# Shaping a minibinder for a DUF3240 protein

A glutamate sits on a helix of the target, among small side chains and close to several arginines. The target is a DUF3240 domain-containing protein from Sphingomonadales, possibly shown as a single domain, and the binder is a helical minibinder of 73 residues. All structures and outcomes here are computed predictions, untested by experiment.

Target sequence: MNRVVLRLSCAAGDADTIAEVLRDHLRAPVHLRREEVLGRDFDDAATGERVAGSLARAAIEVELADGQVASAVEAARTARRRLPFRWRTTAVLDGGRVE

Starting binder: SAEAEYDRLISRLERGDEPLSDAEKAELARLMRALFGREAADPILRALRRRLEREGKTDQVAAVDRILRYVNS

Folding the sequences together gives this model.
Amino acid sequence: MNRVVLRLSCAAGDADTIAEVLRDHLRAPVHLRREEVLGRDFDDAATGERVAGSLARAAIEVELADGQVASAVEAARTARRRLPFRWRTTAVLDGGRVE
Amino acid sequence: SAEAEYDRLISRLERGDEPLSDAEKAELARLMRALFGREAADPILRALRRRLEREGKTDQVAAVDRILRYVNS
């Protein structure tokens, strides 16, 4: 079973909701950080973000089995309020915890 | 396809403009277990329930609770 990190980029206003759902879904630690995104993707933007020319986003990361990705993304989709999010996975080659 | 039928039923549940029949609720539960595995259907539905409850969509919350019973039966 291969492990991946799911990285999800969402509107800052959806961040707590999506992070909570992913934590509950996977029973795993979820890393949340806030970001300001400069760029071209106004399709994701709220009205105030279009005026300001920047996006207030959150990056949410969680490690999971690759077989869990579809269900985790669907849980996030059903929980988010109204703005789209983007997601990707990256492979975990190795990992551990040092006591 | 199972994915297309899931998308149709889940979207109709989320909109709430046409209630799902009890047979359609059972079918949605079956599709979710087939598409996402038995363990994943429950937390997906609970995430949806939380959103619908926050939005005050009481009838749709009841429908999700019925589907949860099919998933967990």

That glutamate is target Glu74, met by binder Tyr6, Phe36 and Ile44 from helices 1, 2 and 3. Each round mutates the running best and is compared with it.

## Round 1

Q: What does A47V do on binder helix 3?

A: It is expected to enhance affinity. Binder Ala47 touches only target Val21, while valine also reaches Thr78 and Ala79. The branched side chain probably fills this largely nonpolar patch better, outweighing a lost salt bridge between binder Arg50 and target Asp24. A47V is carried forward.

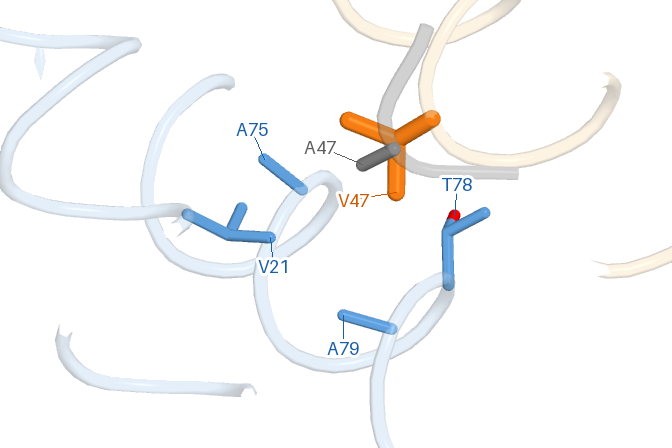
A47V, with the old side chain gray, the new one orange, and target Val21, Ala75, Thr78 and Ala79 blue. Only one of the repeated predictions is pictured each time, with dashes for its possible hydrogen bonds; a bond that most other predictions lack is treated as absent in the text.

## Round 2

Q: How does V47R fare at the same position?

A: It ranks worse. Valine rests against target Val21, Thr78 and Ala79, whereas the arginine variant cannot be placed reliably. A long, charged side chain probably suits this patch poorly, and valine stays.

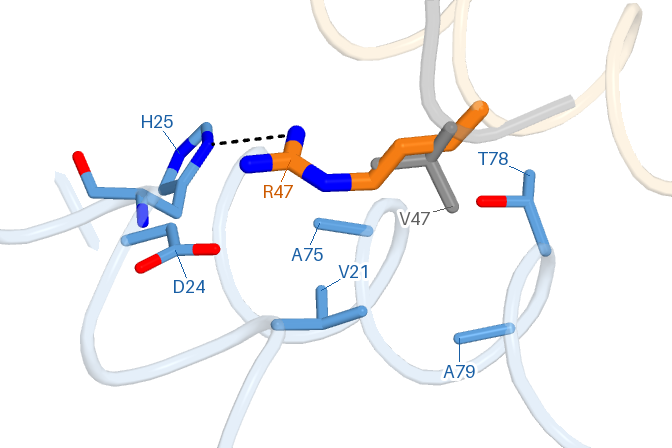
V47R near target Val21, Asp24, Thr78 and Ala79.

## Round 3

Q: What follows from F36M on helix 2?

A: Predicted binding is sharply reduced. Binder Phe36 covers target Ala70, Ser71 and Glu74, and with methionine no dependable arrangement emerges. A flexible chain may be unable to replace the broad, rigid ring, which is retained.

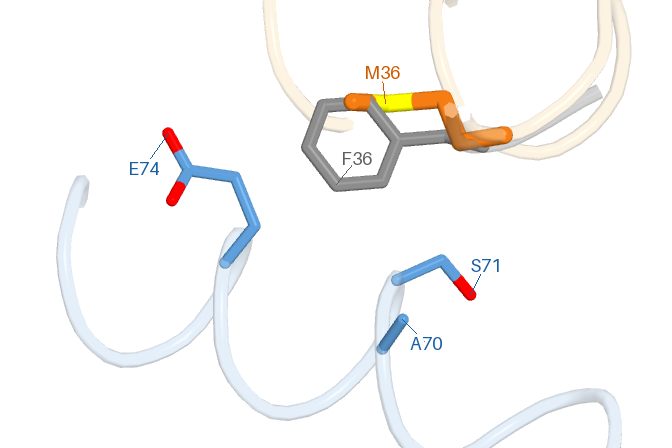
F36M overlaid on the earlier pose, beside target Ala70, Ser71 and Glu74.

## Round 4

Q: What happens when E55A removes a charge from helix 3?

A: The predicted effect is strongly negative. Binder Glu55 has no lasting target contact, yet alanine leaves the binder's placement uncertain. The contacts do not explain this, and the mutation is dropped.

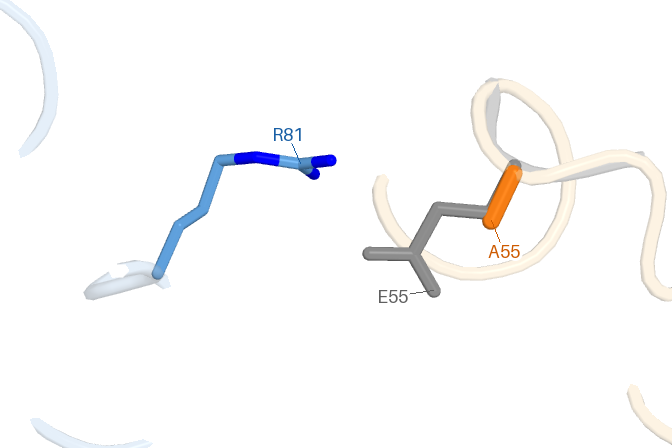
E55A superimposed on the earlier pose, with target Arg81.

## Round 5

Q: And E55Q, which removes the charge but preserves the size?

A: This also ranks far worse, with no reliable placement, so binder Glu55 stays. Both replacements are neutral, suggesting that the charge matters, perhaps through longer-range attraction or the binder's own stability.

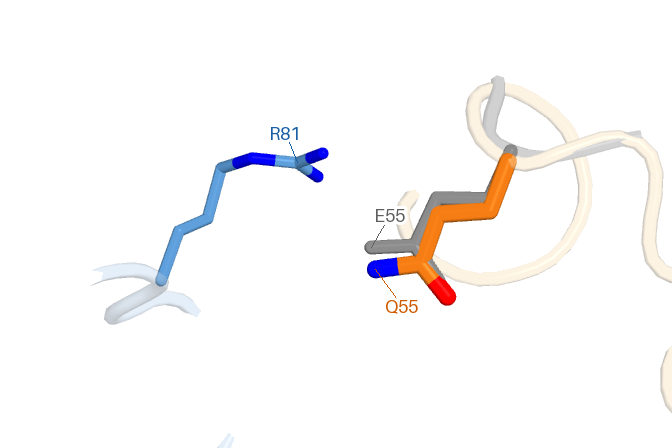
E55Q laid over the earlier pose, with target Arg81.

## Round 6

Q: What comes of D7R+A40S, on helices 1 and 3?

A: The pair is predicted to be helpful. Binder Asp7 has no steady target partner, but Arg7 forms a salt bridge with target Glu74, despite lying near the positive Arg77. Binder Ala40 only grazes target His25 and Ser71, whereas serine brings a hydroxyl and hydrogen-bonds to Ser71. Either mutation could account for the gain, and both are kept.

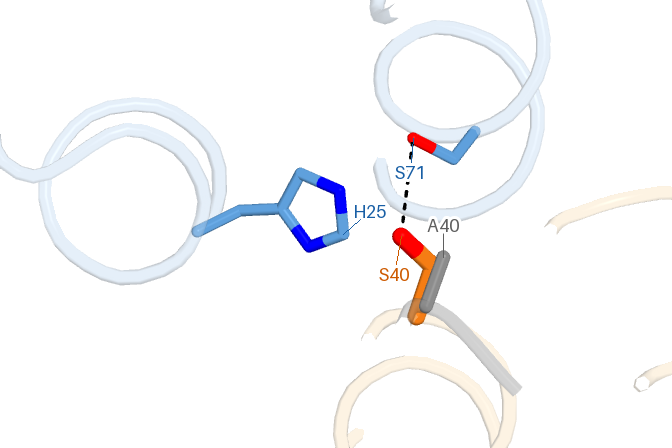
A40S beside target His25 and Ser71.

## Round 7

Q: How does A23G on helix 2 compare?

A: Predicted binding is essentially unchanged. Neither residue makes a steady target contact. Elsewhere, binder Arg51 is no longer close to the like-charged target Arg80, without evident benefit. The running best keeps alanine.

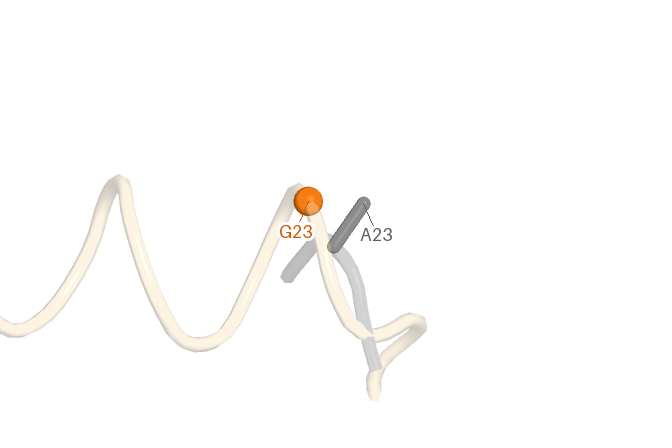
A23G, with no target residue near enough to draw.

## Round 8

Q: What does I44V+V47E do to helix 3?

A: It is expected to reduce affinity greatly. Shortening binder Ile44 preserves contact with target Ser71 and Glu74 but loses Ala75. Binder Glu47 retains target Val21 and Thr78 but loses Ala79, while binder Arg51 newly leans on Thr78. Looser packing or a charge on a nonpolar patch could be responsible. Neither mutation is kept.

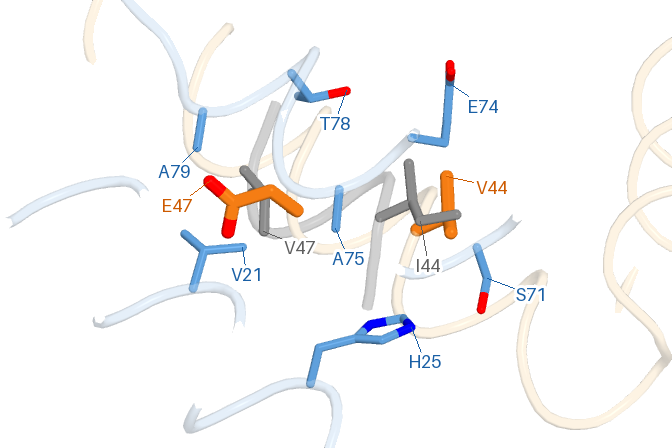
I44V+V47E facing target Val21, Ser71, Glu74, Ala75, Thr78 and Ala79.

## Round 9

Q: What about I44Q by itself?

A: It ranks far worse. Isoleucine spans target Ser71, Glu74 and Ala75, but glutamine holds only Glu74. Binder Ser40 also loses its hydrogen bond, Val47 loses target Ala79, and binder Arg51 parts from target Arg80. The polar amide seems to unsettle the surrounding packing, and isoleucine remains.

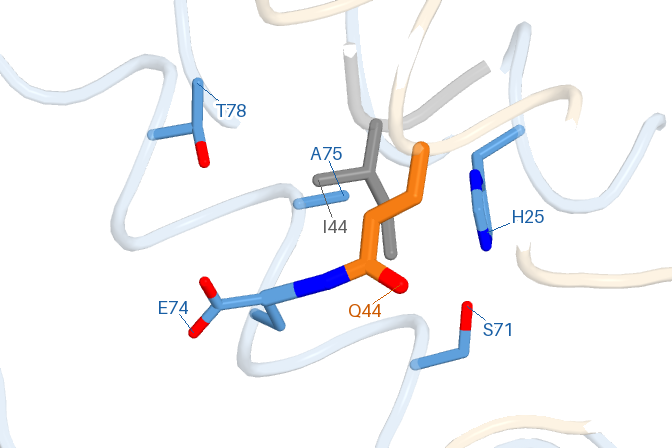
I44Q opposite target Ser71, Glu74 and Ala75.

## Round 10

Q: How does L48V, a turn further along helix 3, perform?

A: It is predicted to be very harmful. Binder Leu48 lies against target Thr78, while the valine variant has no trustworthy placement. Valine's shorter reach or weaker preference for helices may be the cause. Leucine is retained.

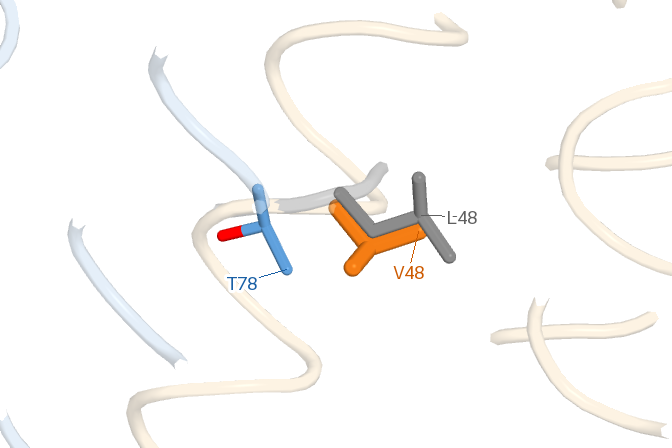
L48V next to target Thr78.

## Round 11

Q: What is the effect of P43H, early in helix 3?

A: Predicted binding is greatly improved. Proline simply touches target His25. Histidine keeps that contact, adds a hydrogen bond to it and also rests against target Asp24. Its larger, polar ring appears to suit this polar edge, and removing proline may also help the helix. P43H joins the running best.

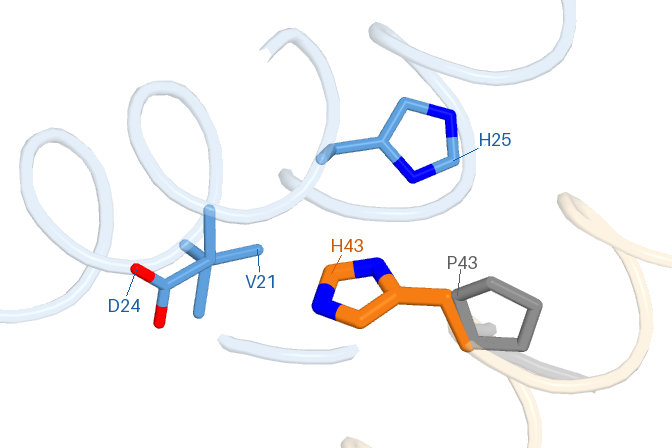
P43H with target Val21, Asp24 and His25.

## Round 12

Q: Where does E39N, also on helix 3, leave the design?

A: It is predicted to be harmless, with no clear gain. Binder Glu39 forms a salt bridge with target Arg27, while asparagine finds no steady partner, so the bridge probably contributes little. The running best is unchanged.

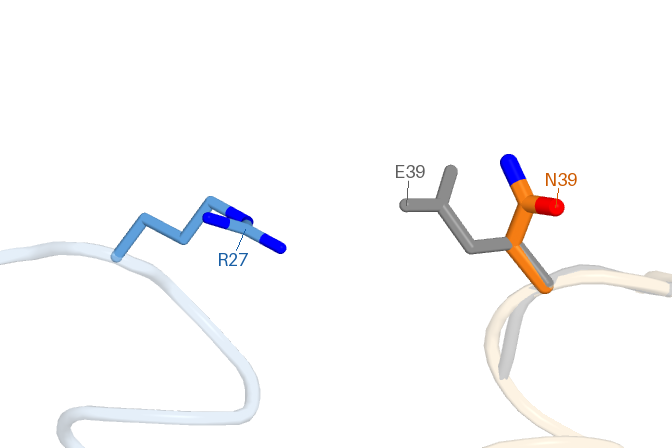
E39N near target Arg27.

## Round 13

Q: What does E14I do on helix 1?

A: The predicted effect is large and negative. Binder Glu14 makes a salt bridge with target Arg77, which nonpolar isoleucine cannot form, and the variant's placement is uncertain. This charge pair may help position the binder, and glutamate stays.

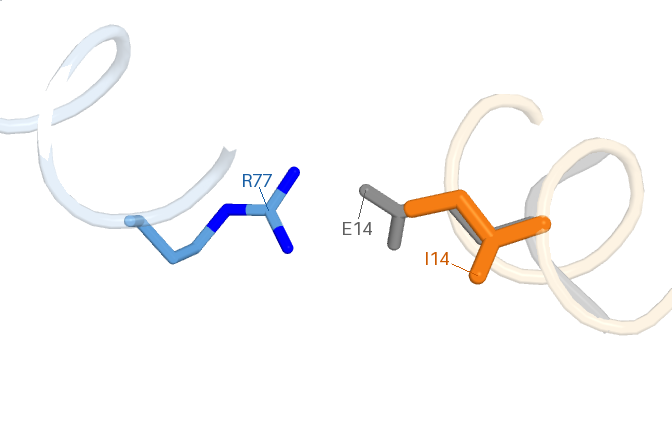
E14I overlaid on the earlier pose, beside target Arg77.

## Round 14

Q: How does E39M+V47F on helix 3 fare?

A: It ranks far worse and is dropped. Methionine gives up the bridge to target Arg27. Phenylalanine still touches target Val21, Thr78 and Ala79, but binder Leu48 loses Thr78. Since the bridge seems dispensable in round 12, crowding by the ring is plausible, though neither mutation is tested alone.

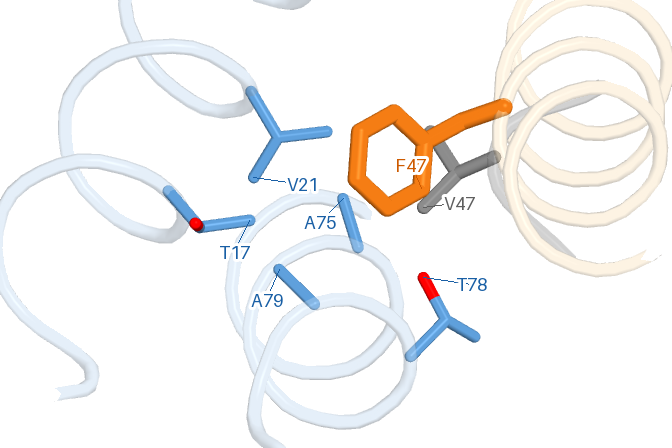
V47F among target Val21, Ala75, Thr78 and Ala79.

## Round 15

Q: What results from I10E+I44Q, on helices 1 and 3?

A: Predicted binding falls steeply. Binder Ile10 only brushes target Arg77, while Ile44 sits against target Ser71, Glu74 and Ala75. The variant cannot be positioned with confidence and is set aside. I44Q may be enough to explain this, given round 9, so the effect of I10E is unknown.

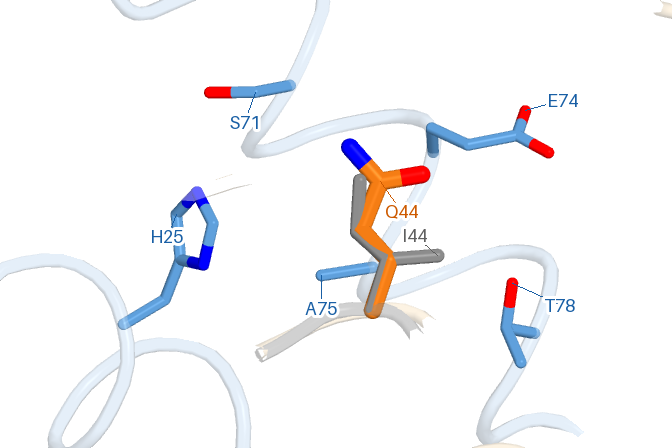
I44Q laid over the earlier pose, with target Ser71, Glu74 and Ala75.

## Round 16

Q: What happens with E14Y on helix 1?

A: It is expected to reduce affinity substantially. The salt bridge to target Arg77 disappears and the binder sits differently, with tyrosine hydrogen-bonding to target Asp66 and touching Asp66 and Gly67. These contacts apparently cannot replace the original arrangement, and glutamate is kept.

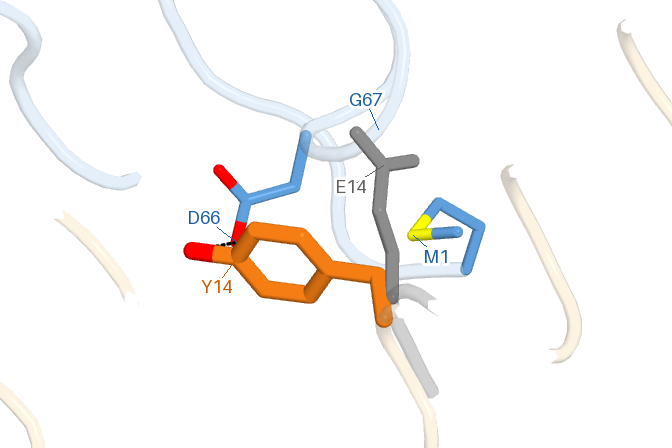
E14Y, with the old binder laid onto the new pose, near target Met1, Asp66 and Gly67.

## What the predictions favor

The overall best design carries D7R+A40S+P43H+A47V. It ranks far better than the start, and its interface is predicted with confidence.

Final binder: SAEAEYRRLISRLERGDEPLSDAEKAELARLMRALFGRESADHILRVLRRRLEREGKTDQVAAVDRILRYVNS

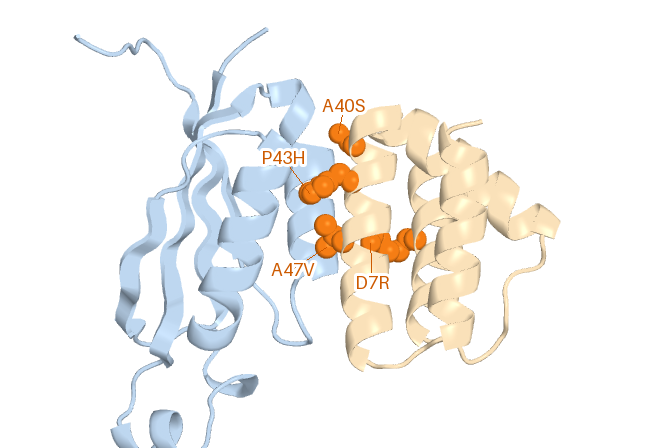
The final complex, with the target pale blue, the binder pale orange and side chains that differ from the start as orange spheres.

The predictions favor a closely fitted nonpolar center on the binder: an aromatic ring at 36, isoleucine at 44 over target Ala75, valine at 47 between target Val21, Thr78 and Ala79, and leucine at 48 against Thr78.

Around that center, they favor histidine at 43 for target His25, glutamate at 14 for target Arg77, and glutamate at 55 despite its lack of a steady partner. Binder Arg7 and Ser40 are favored as a pair, meeting target Glu74 and Ser71. Binder Tyr6 also hydrogen-bonds to Glu74, though it is never varied.

The predictions argue against shortening the central side chains or making them polar, placing bulky or charged residues at binder position 47, and removing the negative charge at 14 or 55.